The target was human F-BAR domain only protein 1 (FCHO1).

Target sequence: MSYFGEHFWGEKNHGFEVLYHSVKQGPISTKELADFIRERATIEETYSKAMAKLSKLASNGTPMGTFAPLWEVFRVSSDKLALCHLELTRKLQDLIKDVLRYGEEQLKTHKKCKEEVVSTLDAVQVLSGVSQLLPKSRENYLNRCMDQERLRRESTSQKEMDKAETKTKKAAESLRRSVEKYNSARADFEQKMLDSALRFQAMEETHLRHMKALLGSYAHSVEDTHVQIGQVHEEFKQNIENVSVEML

Starting minibinder sequence: SPDKITELKNLIRKLEDILNQAREGNPETLDDAFEKVAELMELIIDAALQTGDEDAILKALDALFQAIRAVSELRDKLEG

The predicted pose of the binder on its target:
Amino acid sequence: MSYFGEHFWGEKNHGFEVLYHSVKQGPISTKELADFIRERATIEETYSKAMAKLSKLASNGTPMGTFAPLWEVFRVSSDKLALCHLELTRKLQDLIKDVLRYGEEQLKTHKKCKEEVVSTLDAVQVLSGVSQLLPKSRENYLNRCMDQERLRRESTSQKEMDKAETKTKKAAESLRRSVEKYNSARADFEQKMLDSALRFQAMEETHLRHMKALLGSYAHSVEDTHVQIGQVHEEFKQNIENVSVEML
Amino acid sequence: SPDKITELKNLIRKLEDILNQAREGNPETLDDAFEKVAELMELIIDAALQTGDEDAILKALDALFQAIRAVSELRDKLEG
């Protein structure tokens, strides 16, 4: 067994089951992220529509007279705010597409892992079969040895002694082959388990890397929108100051 | 099924108990322990496959891997 394999599965490892459980949670967390972003996009769209409706109603009821220029500044600022939230909605909808695309790649990787489990099951079934046969081969060899010793004590003919020796040699060879088959089957099963453990570890690392990138994109989209909102409000304040009272 | 998963868990527990007793027992009893492990391996594989549950199958594979490593360690102690 390799140094890595011994330290990975020995006293210092949580085992194959723990790694698989972590990887199984990956698709669940991907779906939960998509669902969260979808709900956030719905919130932003609702806000955008409500703000746009308010601005439209303000146009219908705009007072005549000297207040009209200030009212128009207020209405335009409200429209721009609605547009900021609509843009965030669109950014989040695009991000959902990225999350779902990663989810499709993730499902392909999980399918490959399931196919490896089938190969590992075949290996352990071979090992089980040889493990059941090994005690029978050992018992047969021991019985042939006891037969040979009994005949030797009884001073039996050389012909019968030669037959017993031949049977013991054949039983010894059968036992040796059974041990070799067991060792080969054990090594194959152990290697397949180690290969699967390495794959599960790599899958978990890849998942964390992708989730960090997706959350980073979410954070960037929200930050950019908040900067735009701040600019809308600064323009609103400046446009208020630009309306002259003397010209009213 | 829940019944088949419970049966599998009981078989795995028996396997773990035999190996724990073998670690604490006399070297002279190890041949008997190894034969019981071999019998339990077949039962565990069959029970795991009968569940049709991927999680149960993988748990069984992990238990069998740990058991085979334990057998190898115990055999190394016998050989010095």
């Amino acid at each position: 067994m390799s140094y890595f394999g011994e330290h990975f599965w020995g006293e210092k490892n949580h085992g194959f089951e723990v790694l698989y459980h972590s990887v199984k949670q990956g698709p669940i967390s991907t779906k939960e992220l998509a669902d969260f972003i979808r709900e956030r996009a719905t919130i932003e769209e609702t806000y955008s529509k409500a703000m746009a409706k308010l601005s439209k109603l303000a146009s219908n009821g705009t007072p005549m007279g000297t207040f009209a220029p200030l009212w128009e500044v207020f209405r335009v600022s409200s429209d721009k705010l609605a547009l900021c939230h609509l843009e965030l909605t669109r950014k989040l909808q695009d991000l959902i597409k990225d999350v779902l695309r990663y989810g499709e790649e993730q499902l392909k990787t999980h399918k490959k892992c399931k196919e490896e489990v089938v190969s590992t099951l075949d290996a352990v079934q071979v090992l089980s079969g040889v493990s059941q046969l090994l005690p029978k081969s050992r018992e047969n060899y021991l019985n042939r040895c006891m037969d040979q010793e009994r005949l030797r004590r009884e001073s039996t003919s050389q012909k019968e002694m030669d037959k017993a020796e031949t049977k013991t040699k054949k039983a010894a060879e059968s036992l040796r082959r059974s041990v070799e088959k067991y060792n080969s089957a054990r090594a194959d099963f152990e290697q397949k388990m180690l290969d699967s453990a390495l794959r599960f570890q790599a899958m978990e690392e890849t998942h964390l890397r992708h989730m960090k990138a997706l959350l980073g994109s979410y954070a960037h989209s929200v930050e950019d929108t908040h900067v735009q909102i701040g600019q809308v409000h600064e323009e609103f304040k400046q446009n208020i100051e630009n309306v002259s009272v003397e010209m009213l | 099924s829940p019944d088949k998963i419970t049966e599998l868990k009981n078989l795995i527990r028996k396997l773990e108990d035999i190996l724990n007793q073998a670690r604490e027992g006399n070297p002279e009893t190890l041949d008997d322990a190894f034969e019981k492990v071999a019998e339990l391996m077949e039962l565990i594989i069959d029970a795991a496959l009968q569940t049709g549950d991927e999680d149960a199958i993988l748990k069984a594979l992990d238990a069998l891997f740990q058991a085979i490593r334990a057998v190898s360690e115990l055999r190394d102690k016998l050989e010095g």

Every structure and outcome here reflects a prediction model's view of the interface, not a laboratory measurement.

The first candidate, Val71→Ile in the binder's third helix, left predicted affinity essentially unchanged. Valine only grazed the target's Tyr182, and isoleucine, one carbon larger, did no more. Although some contacts rearranged elsewhere, the starting design remained the parent sequence, the best so far and the basis for the next edit.

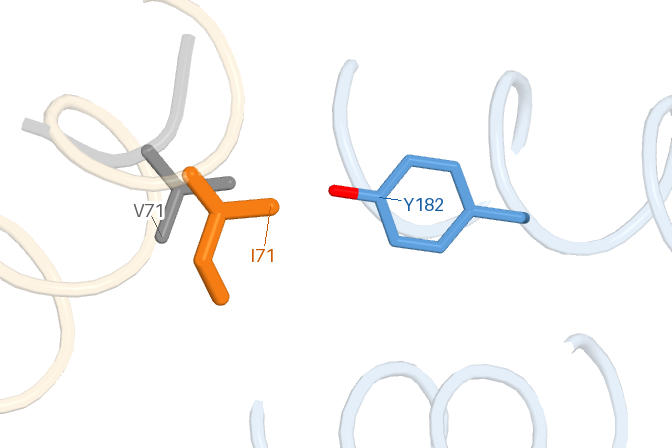
Val71→Ile beside target Tyr182, with the old side chain in gray, the new one in orange and the target in blue. Dashes in these pictures mark polar contacts in a single prediction; the text counts only contacts that most of the models share.

Arg75→Val, a turn further along that helix, was probably less likely to bind, by the model. Valine rested against the target's Tyr182, which arginine had only brushed, but the whole binder shifted. Its Glu16 reached target Phe4, Phe8 and Trp9, while its second helix lost packing with target Ser131 and Leu127. The new placement may have cost more than it offered, and the edit was dropped.

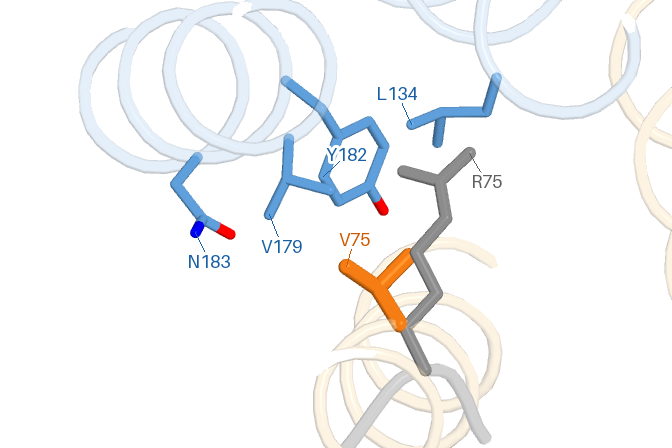
Arg75→Val with target Leu134, Val179, Tyr182 and Asn183, the old binder superimposed on the new pose.

Val37→Ile + Leu58→Met was expected to enhance affinity and became the parent sequence. Position 37, in the binder's second helix, had no stable target contact with either residue. In the third helix, Met58 kept leucine's contacts with target Phe16, Tyr20 and Val117 and added Glu17, while binder Leu61 also met Phe16. A longer, flexible, unbranched side chain may fit this partly aromatic surface better, though this candidate alone could not separate the two edits.

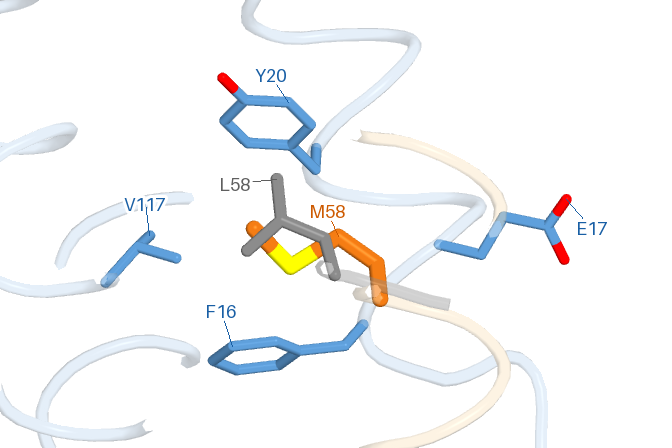
Leu58→Met among target Phe16, Glu17, Tyr20 and Val117.

With Arg75→Phe, the model judged binding less likely, so arginine stayed. The ring lay against target Val179 instead of skimming Tyr182. Elsewhere the binder gained some contacts, but its Met41 lost target Leu127, its Leu61 lost target Thr120, and its Asp62 lost a hydrogen bond to target Trp9. Both hydrophobic replacements at position 75 had thus found a local partner while apparently unsettling other parts of the interface.

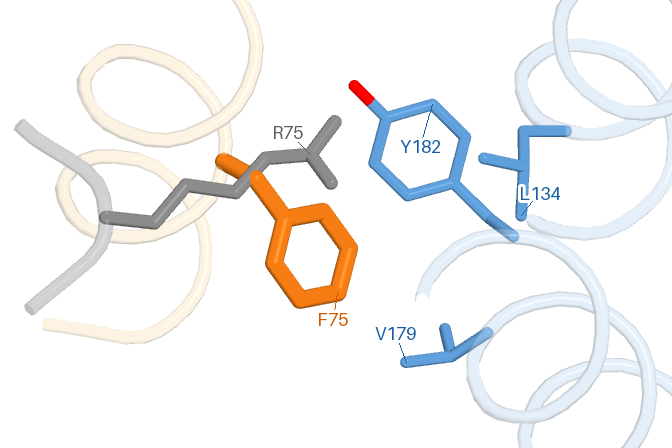
Arg75→Phe near target Leu134, Val179 and Tyr182.

The next candidate, Ile37→Val, was more likely to bind, by the model, and was carried forward. Neither residue held a contact with the target, and new packing between binder Ala38 and target Gln132 hardly explained the gain. The reversion did clarify the earlier pair, however. Met58 was now the only difference from the start, so the predicted improvement up to this point belonged to it.

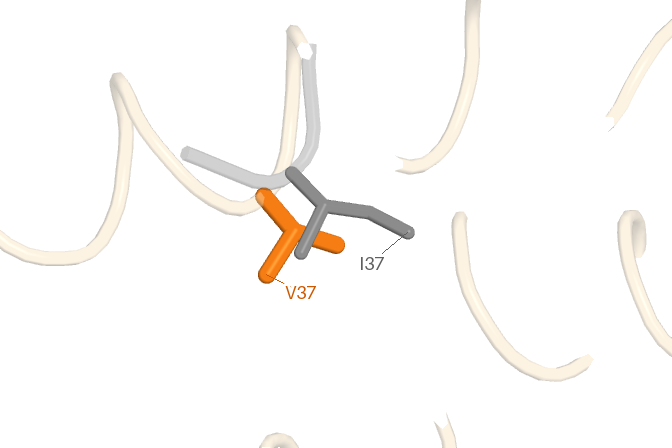
Ile37→Val in the binder, with no target residue near enough to be drawn.

Glu35→Phe + Asp55→Trp + Ile68→Glu was expected to reduce affinity and was discarded. Phe35 kept contact with target Pro135 and added Gln132. Trp55 lay against target Glu17 and His21 but gave up aspartate's salt bridge to target Lys24. Glu68 put a carboxylate against the target's hydrophobic Leu127 and Phe189, close to its negatively charged Glu190. Charge repulsion, the cost of burying an acid and the lost salt bridge were all plausible causes, but no edit was tested alone.

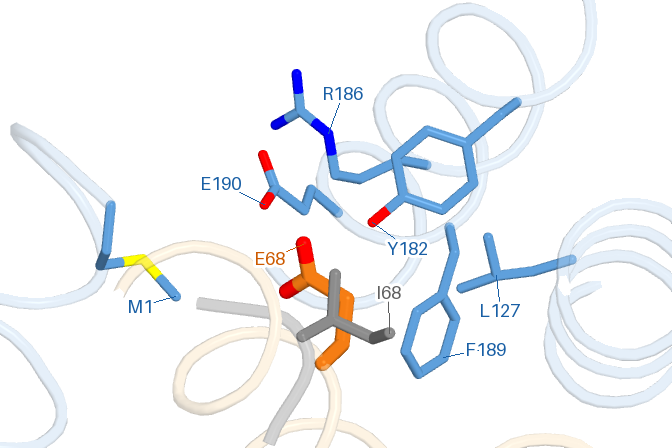
Ile68→Glu with target Met1, Leu127, Tyr182, Arg186, Phe189 and Glu190.

Val71→Ile, tried on the updated parent sequence, again made no appreciable difference to predicted binding. This time isoleucine did not maintain even valine's faint contact with target Tyr182. Binder Phe34 settled against target Ser131, Leu134 and Pro135 without evident benefit, and Val71 was retained.

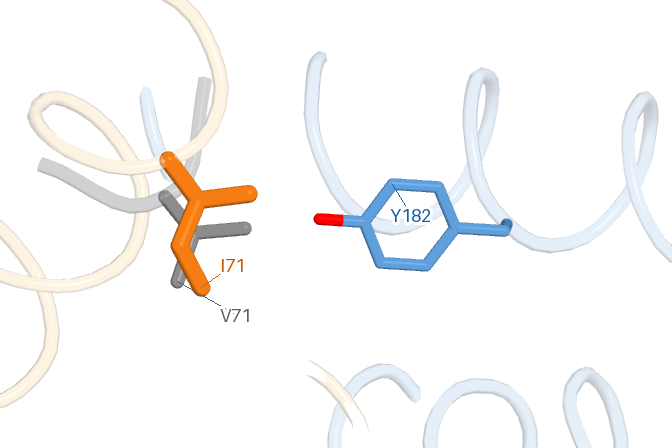
Val71→Ile shown with target Tyr182.

Phe34→Trp, in the second helix, was about as likely to bind as the parent sequence, by the model, and was not adopted. The larger ring reached target Ser131 and Tyr182, whereas phenylalanine had no consistent partner in the parent sequence. Touching more of the target was evidently not enough in itself.

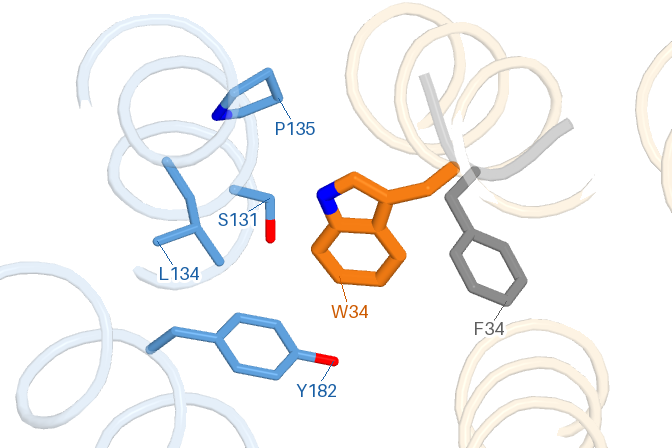
Phe34→Trp with target Ser131, Leu134, Pro135 and Tyr182.

Expected affinity also held level with Gln66→Arg. Glutamine had packed against the target's Trp9, which arginine scarcely reached, and small gains and losses elsewhere may have cancelled. Glutamine stayed, although its close contact with that ring appeared dispensable.

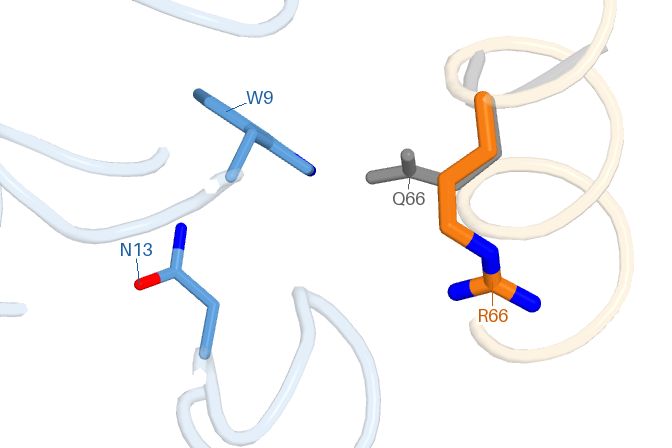
Gln66→Arg near target Trp9 and Asn13.

The candidate Val37→Ile + Val71→Leu was neither more nor less likely to bind, by the model, so both valines remained. Neither new side chain engaged the target steadily. Binder Phe34 gained contacts around target Pro135, while binder Glu42 and Ile45 lost theirs with target Gln132 and Gln125, respectively. No candidate with a larger aliphatic residue at position 71 had offered an advantage, perhaps because that position lay at the fringe of the interface.

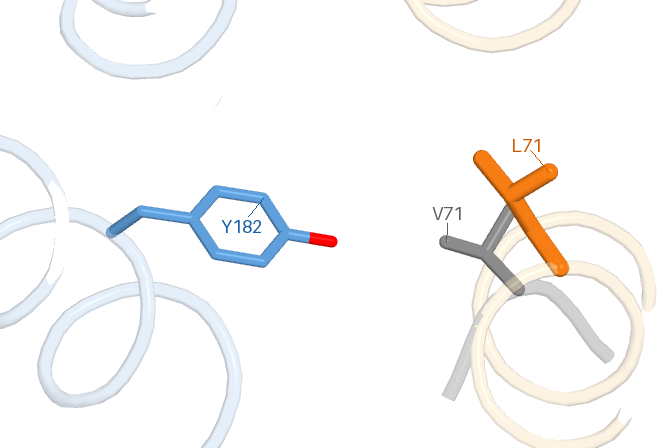
Val71→Leu shown with target Tyr182.

Lys59→Arg, in the third helix, was expected to enhance affinity slightly, and it entered the parent sequence. Both side chains lay against target Glu17 and formed a salt bridge with it, so the contacts alone did not explain the difference. Arginine's broad guanidinium group can pair with a carboxylate through two hydrogen bonds, which may have made the same interaction a little more favorable.

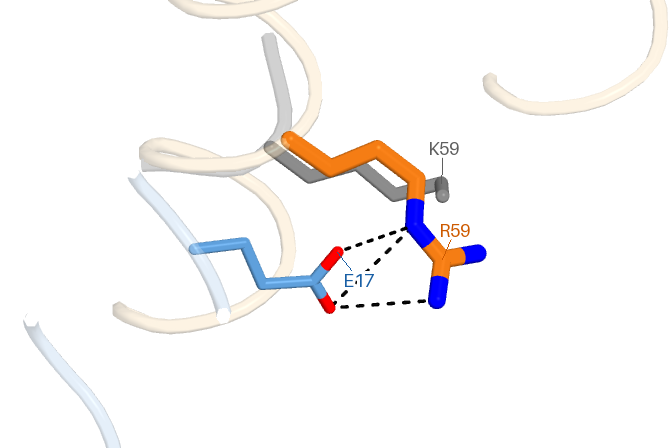
Lys59→Arg beside target Glu17.

Ile57→Val had no clear effect on modelled affinity. The shorter side chain still reached target Leu121, suggesting that either branched hydrophobic residue could serve there. Elsewhere, binder Phe34 gained packing while hydrogen bonds to target Gln132 and Trp9 disappeared. The parent sequence kept isoleucine.

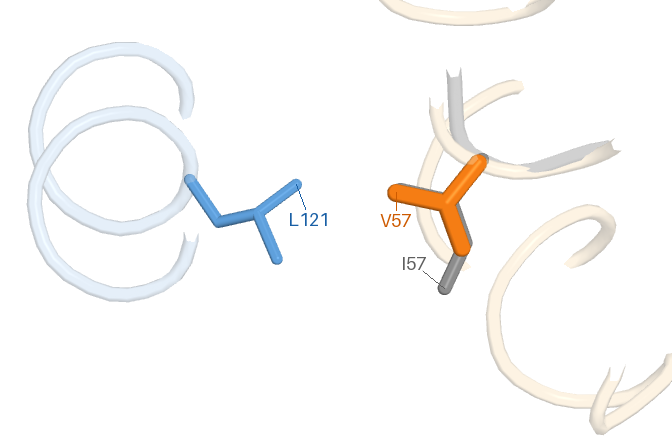
Ile57→Val beside target Leu121.

Asp62→Leu left the predicted likelihood of binding about where it was. Aspartate had made hydrogen bonds to target Trp9 and to the backbone of target Phe16 and Glu17, at the price of sitting near Glu17's negative charge. Leucine instead packed against target Asn13, Phe16 and Met193, with a backbone hydrogen bond to Asn13. Hydrophobic contact and relief from repulsion may have offset the lost polar network. Aspartate was kept.

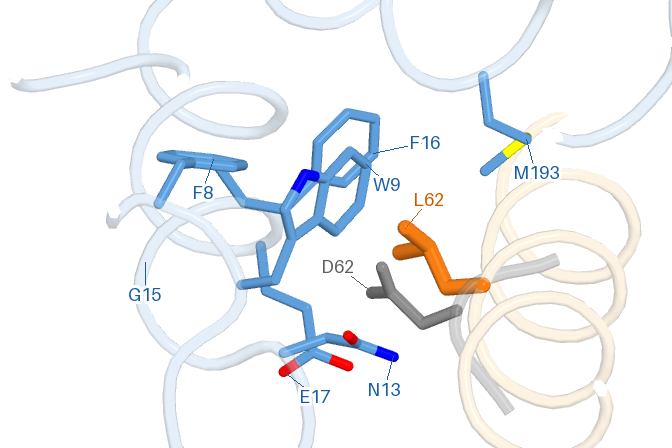
Asp62→Leu among target Phe8, Trp9, Asn13, Gly15, Phe16, Glu17 and Met193.

Ala48→Leu + Arg59→Lys was expected to reduce affinity and was set aside. Leu48, in the second helix, reached target Leu121, where alanine had made no lasting contact. Lys59 still touched target Glu17 but formed no salt bridge, and binder Asp62 lost its hydrogen bonds to target Trp9 and the Phe16 backbone. The result agreed with the earlier slight preference for arginine. Yet lysine had formed that salt bridge before, so the added bulk at position 48 may also have contributed.

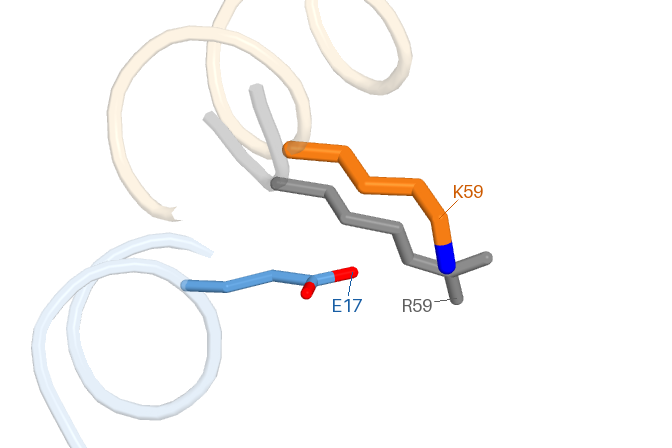
Arg59→Lys beside target Glu17.

The best design overall carried Leu58→Met + Lys59→Arg. By the model, it was far more likely to bind than the starting design, and its interface was predicted with confidence.

Final sequence: SPDKITELKNLIRKLEDILNQAREGNPETLDDAFEKVAELMELIIDAALQTGDEDAIMRALDALFQAIRAVSELRDKLEG

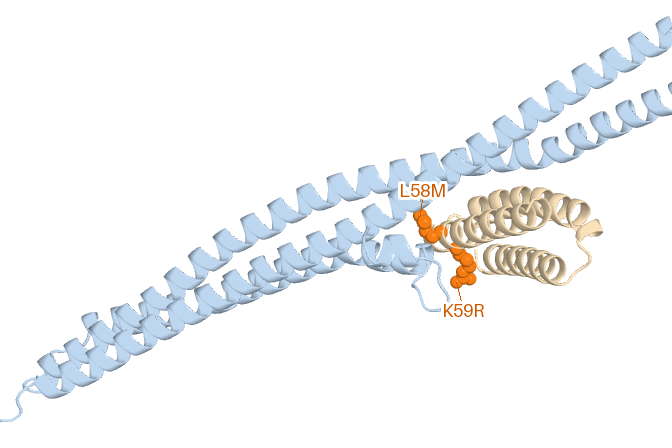
The whole final complex, with the target in pale blue, the binder in pale orange and the side chains from Leu58→Met + Lys59→Arg as orange spheres.

For this target, the predictions favored a hydrophobic face built from the binder's second and third helices. Flexible Met58 suited the patch formed by target Phe16, Glu17, Tyr20 and Val117. Binder Ile57, Leu61 and Leu64 supplied aliphatic packing around target Leu121 and Val124, with valine tolerated at 57. The binder's aromatic Phe65 and branched Ile68 covered the region around target Phe189, while its Ala38, Met41 and Ile45 lined the target helix from Val124 to Gln132. Most of these positions were never varied, so their roles rested on modelled contacts alone.

Around that face, the predictions favored complementary charges: arginine at binder position 59 for target Glu17, and acids at binder positions 31, 54 and 55 for target Arg138, Lys114 and Lys24, respectively. Binder position 62 accepted either a hydrogen-bonding aspartate or a hydrophobic leucine, valine was preferred at 37, and larger residues at 34, 66 and 71 brought no clear gain. The predictions argued against phenylalanine, and probably valine, at 75. More tentatively, since these edits came only in combinations, they argued against an acid at 68, loss of the salt bridge at 55 and extra bulk at 48.